# Mutations at the interface of a nanobody and pyridoxal phosphate homeostasis protein

The target is a bacterial pyridoxal phosphate homeostasis protein. The modelled site spans helices near its N terminus and an adjoining loop and strands.

Target sequence: MIRNRLQAVLGRIEAACTRSGRSAKEIELVLVSKQVDAGLIQEAYQTGIRDFGENRVQEWLAKRETLPRDIRWHMIGHLQTNKAKHVVGGVALIHSCDRLDLALELQKQAEKKGLTVQTLVQVNTSGEETKYGLSPAEVKKTVSEMCRFDRVKLGGLMTIGPFTSEESEIRKSFRTLREIRAELQNDFPSVDWHYLSMGMTNDFELAIEEGANCLRLGTAVFGARSKVEN

Starting nanobody (VHH): DVQLVESGGGLVQPGGSLRLSCAASGDNFIFNEMGWYRQAPGKQRELVATILLSGNTNYADSVKGRFTISRDNAKNTVYLQMNSLRPEDTAVYYCNADLSYSFRYRGDYWGQGTLVTVSS

Predicted complex (target, then binder):
């Protein structure tokens, strides 16, 4: 069941890449595993997927103990500053760094552990005040401060697209993130602004067309698990 | 572990045909790209054909119109139908499969090869 859903999703990713003149090899797929049992994560792992995203630190800590150690974990949900100590050294990439005080705590924890932490800057490109993420107007100033942290390795940007069915609004949000990345590459050329982490179940084809190279897909793959199926 | 197992090689006369098969065994992997490469004695390994999960194909110029690649995603198997074979097609043919879901983490898998000899 997971294999068939994932195969269908990978086909849609490939088709969107082809329409955009891009290779599917450019796409990193992160499977969103929040509220997904370890057994279903293991089933997805057995198809060759190694990248899984978790929203809450305590849920992630509980699950990881029973899962393969070569999983690359991603922190994709809002990260409380007091939870940073659990994440540094345990995840491959933090997508959700959206404020200077979090970046500072990540730096302190990385220094303490003798590590670096790979990090994306989350930007609110939809204009929805209830969403996390830096405003576009504040990105350059905040990134300038973050670049002073030698153990917080910035690798790109993340956004959560708007909650709408209007394609033009979805595309505008994703295009804005791409344009911010281009500006940051010019302004901070010593940083590899590689990632555009954008696109989820309902909008990932549009995200690909607008330049996404990291997708966060949950329900498209894991779907509704029902007790009726058992 | 995944193992790729080729079959279908052999000796054939010029103008003949062979069908190569390569099946993935031991795991339930979904490969993004599968393909065939070949290596003639004293030469470097070269691309013959690739096929993506959707069925989208790419061929080396030297085999276009003569060879056809296909895949069965349910069986995790890739095929190479080789028609109008020429002596210059003589080589060991290798199956390749790729887990390129992330450009930072790539899994390339290769078969052991199957010999194709085109000779009168």
């Amino acid at each position: 069941m997971i294999r068939n859903r994932l195969q269908a999703v990978l086909g849609r990713i490939e088709a969107a890449c082809t329409r955009s003149g891009r290779s599917a090899k450019e796409i990193e797929l992160v499977l969103v595993s929040k509220q997904v049992d370890a057994g279903l994560i293991q089933e997805a792992y057995q198809t060759g997927i190694r990248d899984f995203g978790e929203n809450r630190v305590q849920e992630w800590l509980a699950k990881r103990e029973t899962l393969p150690r070569d999983i690359r974990w991603h922190m994709i949900g809002h990260l409380q500053t007091n939870k940073a100590k659990h994440v540094v050294g345990g995840v491959a990439l933090i997508h959700s760094c959206d404020r200077l005080d979090l970046a500072l705590e990540l730096q302190k924890q990385a220094e303490k552990k003798g590590l670096t932490v790979q990090t994306l800057v989350q930007v609110n490109t939809s204009g929805e005040e209830t969403k996390y993420g830096l405003s576009p107007a504040e990105v350059k100033k905040t990134v300038s401060e973050m670049c002073r942290f030698d153990r917080v390795k910035l690798g790109g940007l993340m956004t959560i697209g708007p909650f709408t069915s209007e394609e033009s609004e979805i595309r505008k949000s994703f295009r804005t993130l791409r344009e911010i990345r281009a500006e940051l590459q010019n302004d901070f050329p010593s940083v590899d602004w590689h990632y555009l982490s954008m696109g989820m179940t309902n909008d990932f084809e549009l995200a690909i067309e607008e330049g996404a190279n990291c997708l966060r897909l949950g329900t498209a793959v894991f779907g509704a698990r029902s007790k009726v199926e058992n | 572990d995944v193992q790729l197992v080729e079959s279908g090689g052999g000796l054939v006369q010029p103008g003949g045909s062979l069908r190569l098969s390569c099946a993935a065994s031991g795991d339930n992997f979904i490969f993004n790209e599968m393909g065939w490469y070949r290596q003639a004695p004293g030469k470097q390994r070269e691309l013959v054909a690739t096929i993506l999960l959707s069925g989208n194909t790419n061929y080396a110029d030297s085999v276009k119109g003569r060879f056809t690649i296909s895949r069965d995603n349910a069986k995790n198997t890739v095929y190479l139908q080789m028609n109008s074979l020429r002596p210059e097609d003589t080589a060991v043919y290798y199956c390749n499969a790729d887990l390129s879901y992330s450009f930072r983490y790539r899994g390339d898998y290769w078969g052991q090869g199957t010999l194709v000899t085109v000779s009168s």

Numbering is sequential along each chain, not by an antibody scheme. All structures and effects are computed, and none comes from experiment. Each step mutates the running best, initially the starting nanobody, in its binding loops (CDR1 to CDR3).

## CDR2 and CDR3 against the helices and strands

Step 1 mutates binder leucine 53 to isoleucine in CDR2, where the leucine rests against target Gln7 and Leu10. Once this mutation is made, the predicted interaction is about as strong as in the running best, and leucine stays. Ile53 touches the same residues, suggesting that this helical surface accepts either branching pattern.

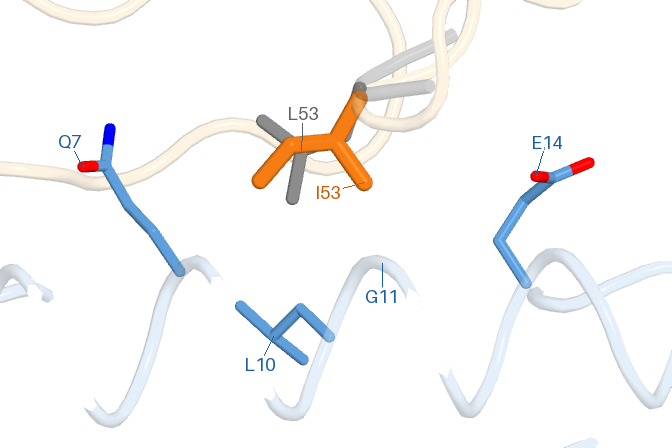
Leucine 53 to isoleucine, with the old side chain gray, the new one orange, and target Gln7, Leu10, Gly11 and Glu14 blue. Here and below, any dashes link polar atoms that lie close in one sampled model; some don't hold up in repeat predictions, and the text doesn't count them.

Step 2 mutates serine 100 to aspartate and arginine 106 to phenylalanine in CDR3. The serine touches target Lys25, and the arginine holds a like charge near that lysine. The binder bearing both is predicted to underperform the running best by a wide margin and is dropped. Although the charge changes look suited to a lysine, no reliable pose emerges, so contacts cannot explain the loss.

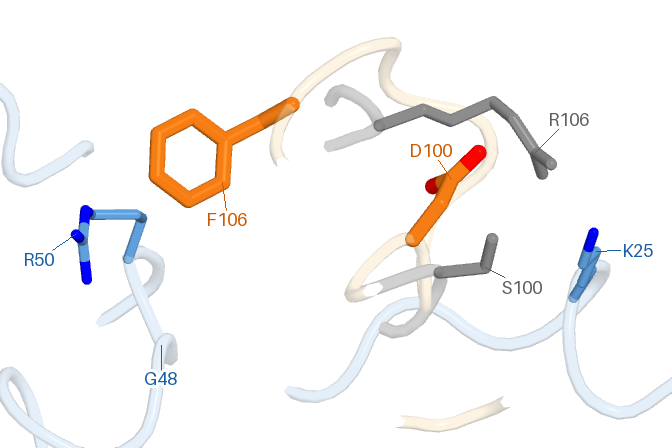
Serine 100 to aspartate and arginine 106 to phenylalanine, with target Lys25, Gly48 and Arg50.

Step 3 mutates tyrosine 101 to phenylalanine and arginine 104 to asparagine in CDR3. The tyrosine contacts target Leu10, and the arginine hydrogen-bonds to target Tyr195. The pair may leave the binder about equally potent in the model, and it is not kept. Phe101 lies against target Leu10, Ile13 and Ala24 and pairs its backbone with target Leu29, while Asn104 meets target Arg72. These gains plausibly offset the lost hydrogen bond.

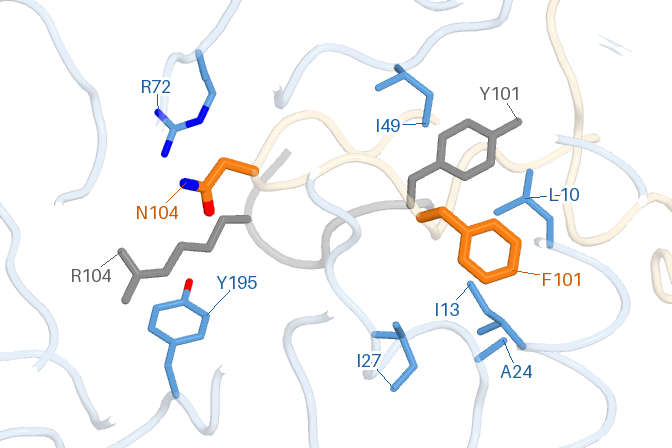
Tyrosine 101 to phenylalanine and arginine 104 to asparagine, with target Leu10, Ile13, Ala24, Arg72 and Tyr195.

Step 4 mutates binder phenylalanine 103 to arginine, replacing a CDR3 ring that leans on target Tyr195. The mutation likely favors complex formation, as computed, and enters the running best. Arg103 forms a salt bridge with target Glu28 and a hydrogen bond with Tyr195, which appear to outweigh its closeness to the positive target Arg72. In the new pose, binder Tyr101 also gains a hydrogen bond to the backbone of target Thr47.

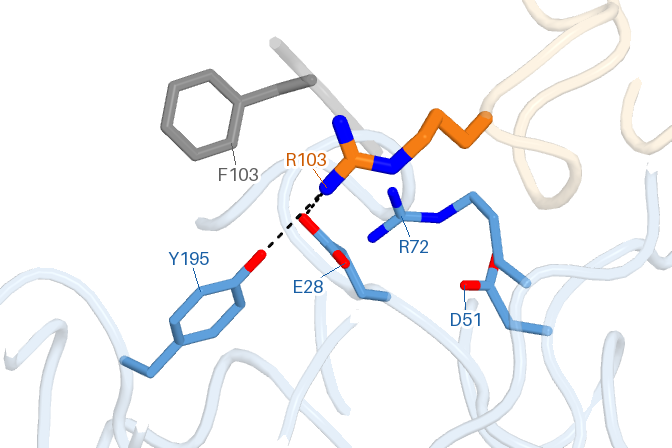
Phenylalanine 103 to arginine, with the old binder laid onto the new pose beside target Glu28, Asp51, Arg72 and Tyr195.

## The surface around target Leu10 and Thr47

Step 5 mutates binder tyrosine 101 to phenylalanine alone. The tyrosine now touches target Leu10, Thr47 and Ile49 and bonds to the Thr47 backbone. The predicted direction for binding is downward, so tyrosine stays. Phe101 retains only the Leu10 contact, implying that the hydroxyl anchors the ring. That bond had not yet formed in step 3, which may explain the tolerance there.

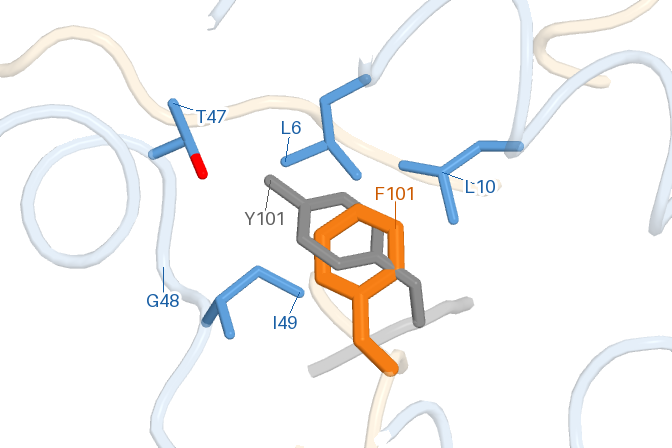
Tyrosine 101 to phenylalanine, with target Leu6, Leu10, Thr47, Gly48 and Ile49.

Step 6 mutates isoleucine 30 to leucine in CDR1 and arginine 106 to threonine in CDR3. The isoleucine sits among target Arg3, Leu6, Gln7 and Leu10, and the arginine now hydrogen-bonds to the backbone of target Lys25. It seems that the pair is unfavorable to predicted binding, and it is set aside. Leu30 keeps those neighbors, but Thr106 has no lasting contact, and binder Ser102 loses its bond to target Gly48. A looser CDR3 may be responsible, though neither mutation is isolated.

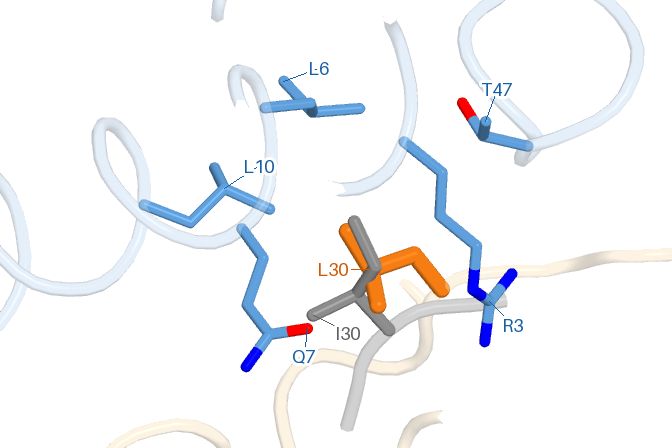
Isoleucine 30 to leucine, with target Arg3, Leu6, Gln7, Leu10 and Thr47.

Step 7 mutates binder leucine 53 to glutamate and tyrosine 101 to aspartate. Both old residues touch target Leu10, the leucine also meeting Gln7 and the tyrosine Thr47 and Ile49. Once these mutations are made, the predicted interaction is severely undermined, and neither is kept. The binder cannot be placed with confidence, perhaps because carboxylates are costly to bury against a nonpolar patch.

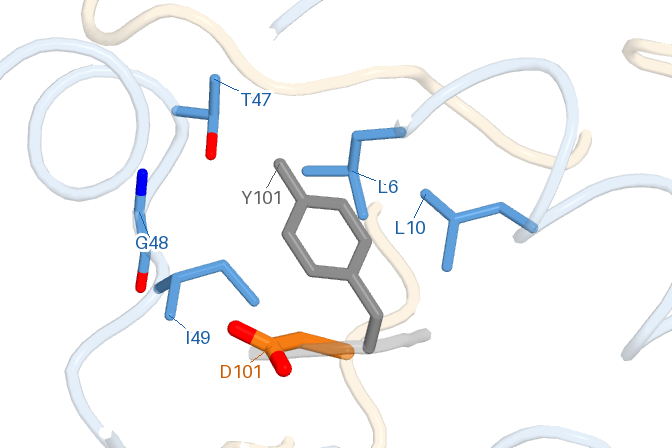
Tyrosine 101 to aspartate, with the variant laid onto the earlier design's pose beside target Leu6, Leu10, Thr47 and Ile49.

Step 8 mutates binder tyrosine 101 to isoleucine, removing the ring that spans target Leu10, Thr47 and Ile49. The binder bearing it underperforms the running best in the prediction and is discarded. Ile101 reaches Leu10 and Ile49 but neither touches nor bonds to Thr47, so hydrophobicity alone appears insufficient.

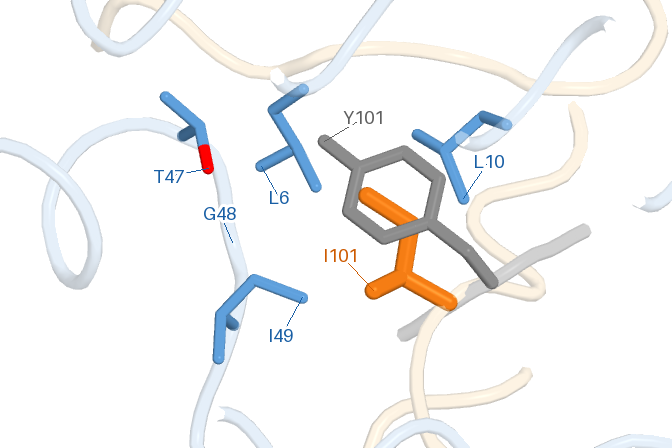
Tyrosine 101 to isoleucine, with target Leu6, Leu10, Thr47, Gly48 and Ile49.

## Target Glu14 and the patch at Arg50 and Arg72

Step 9 mutates leucine 53 to isoleucine and serine 54 to alanine in CDR2. The leucine contacts target Gln7 and Leu10, while the serine has no stable partner. Together they may render the binder more potent, by prediction, and both are carried forward. Ile53 lies along target Leu10, Gly11 and Glu14, bonding to Glu14 through its backbone, and Ala54 grazes Glu14. The loop may sit better on the helix without an unpaired hydroxyl. Isoleucine alone was neutral in step 1, but in a different background, so the credit remains shared.

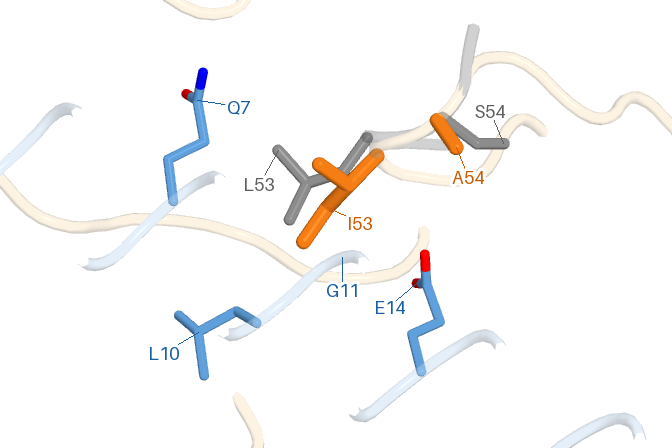
Leucine 53 to isoleucine and serine 54 to alanine, with target Gln7, Leu10, Gly11 and Glu14.

Step 10 mutates asparagine 32 to threonine in CDR1 and arginine 104 to glutamate in CDR3. The asparagine only brushes target Leu10, Glu14 and Ala24, while the arginine pairs with target Asp70 but lies near the like-charged target Arg50. In the model, the combination likely favors complex formation, and it joins the running best. Thr32 settles against target Leu10, and Glu104 rests on Arg50 and forms a salt bridge with target Arg72. Added nonpolar contact and better charge matching could each contribute.

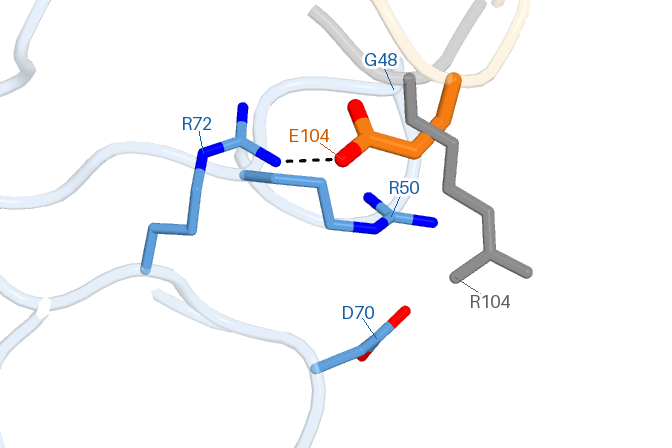
Arginine 104 to glutamate, with target Gly48, Arg50, Asp70 and Arg72.

## CDR1 at target Arg3, and CDR3 from target Lys25 to Gly48

Step 11 mutates asparagine 28 to aspartate in CDR1. The asparagine touches target Gln46 and Thr47, and its backbone bonds to target Arg3. Predicted binding moves sharply downward, so asparagine stays. Asp28 gains a salt bridge with Arg3 but leaves Gln46 and Thr47. Binder Asn76 loses its bond to Arg3, and binder Ile30 loses target Leu10. The new charge pair may pull CDR1 out of a better arrangement.

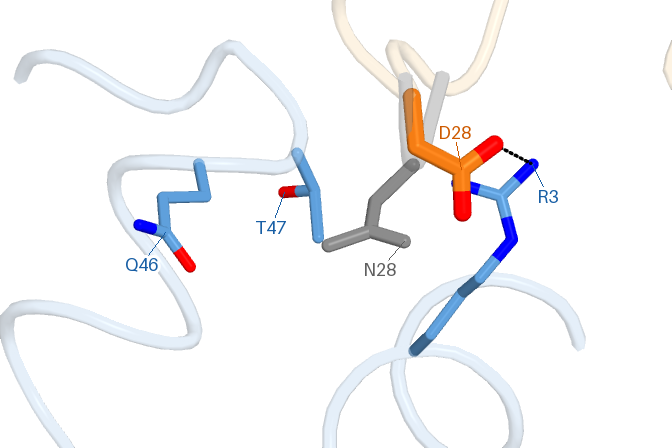
Asparagine 28 to aspartate, with target Arg3, Gln46 and Thr47.

Step 12 combines binder asparagine 28 to aspartate with asparagine 56 to isoleucine, at a CDR2 position that skims target Thr18. Placed in the running best, the pair seems unfavorable to computed binding and is not retained. Ile56 rests on Thr18, but Asp28 scarcely reaches the target, and binder Tyr101 loses its hold on target Thr47. The smaller loss than in step 11 hints that Ile56 partly compensates.

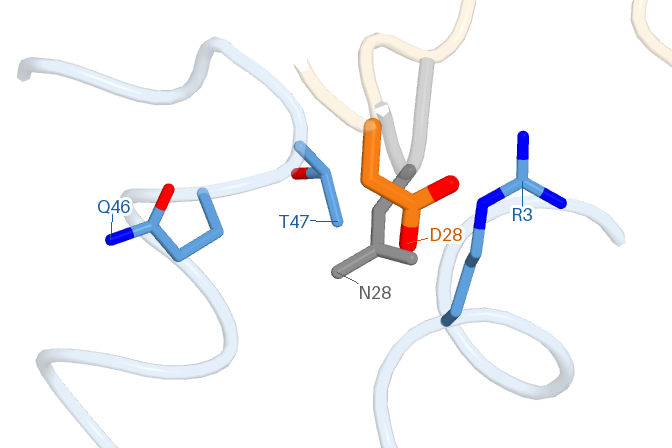
Asparagine 28 to aspartate in step 12, beside target Arg3, Gln46 and Thr47.

Step 13 pairs binder asparagine 28 to aspartate with aspartate 98 to glutamate, at the CDR3 salt bridge to target Lys25. Once both are made, the modelled interaction is greatly weakened, and the running best stands. Glu98 keeps the bridge, while Asp28 holds target Arg3 and Gln46 but not Thr47. As in every Asp28 variant, binder Ile30 leaves target Leu10, again suggesting a displaced CDR1.

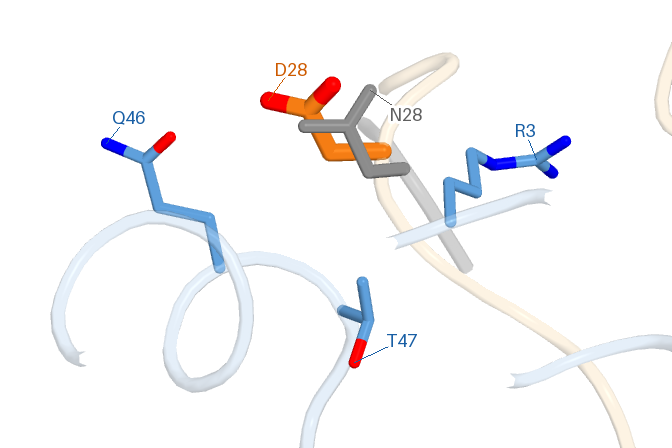
Asparagine 28 to aspartate in step 13, near target Arg3, Gln46 and Thr47.

Step 14 mutates binder tyrosine 101 to tryptophan and serine 102 to methionine. The tyrosine spans target Leu10, Thr47 and Ile49, and the two old residues bond to the backbones of target Thr47 and Gly48, respectively. The binder bearing both is predicted to fall far short of the running best and is dropped. Trp101 keeps Leu10 but shifts toward target Ile13 and Ala24, while Met102 touches Gly48 and Ile49. Both hydrogen bonds vanish, and added bulk apparently cannot replace them.

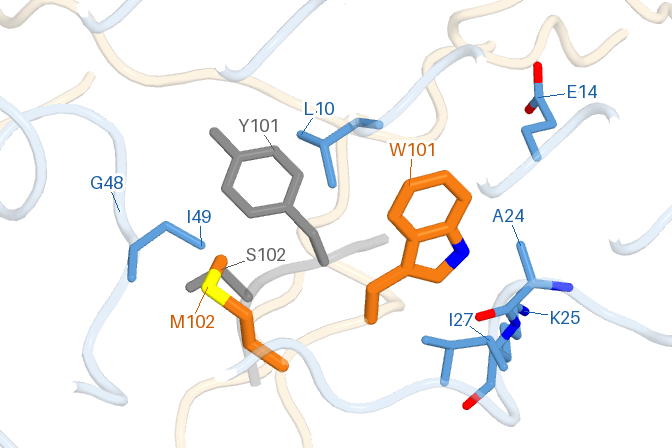
Tyrosine 101 to tryptophan and serine 102 to methionine, with target Leu10, Ala24, Gly48 and Ile49.

Step 15 mutates binder aspartate 98 to glutamate alone, lengthening the partner of target Lys25. This may render the binder less potent in the model, so aspartate stays. The salt bridge survives, but binder Thr32, Asn76 and Tyr101 lose contacts with target Leu10, Arg3 and Thr47, respectively. Accommodating the extra methylene probably shifts the binder.

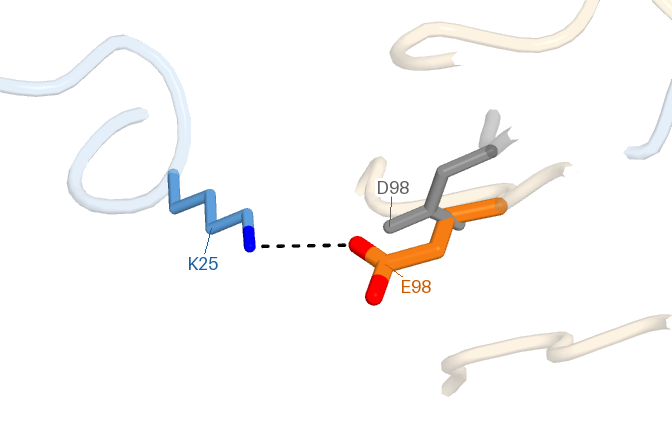
Aspartate 98 to glutamate, with target Lys25.

## The whole interface

The best design overall comes from step 10 and is predicted to bind far better than the start. It carries asparagine 32 to threonine, leucine 53 to isoleucine, serine 54 to alanine, phenylalanine 103 to arginine and arginine 104 to glutamate.

Final sequence: DVQLVESGGGLVQPGGSLRLSCAASGDNFIFTEMGWYRQAPGKQRELVATILIAGNTNYADSVKGRFTISRDNAKNTVYLQMNSLRPEDTAVYYCNADLSYSREYRGDYWGQGTLVTVSS

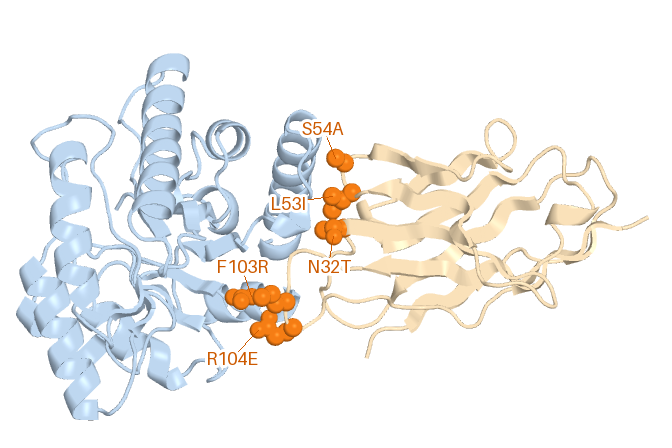
The final complex, with the target pale blue, the binder pale orange and the side chains that differ from the start as orange spheres.

The predictions favor a binder that covers target Leu10 with Ile30, Thr32 and Tyr101. Tyrosine suits position 101 because it combines a ring with a hydrogen bond to the target backbone, and Ser102 makes a similar bond beside it. In CDR2, they favor the nonpolar pair Ile53 and Ala54 along target Gly11 and Glu14. Around this core they favor matched charges: the short Asp98 for target Lys25, Arg103 for target Glu28 and Asp51, and Glu104, tested only with Thr32, for target Arg50 and Arg72.

They favor keeping binder Asn28 neutral and avoiding a longer acid at position 98, acids together at 53 and 101, or larger residues together at 101 and 102. Both variants that replace binder Arg106 also fare worse, though each carries another mutation. Overall, a salt bridge appears to help only when the surrounding packing and hydrogen bonds largely survive it.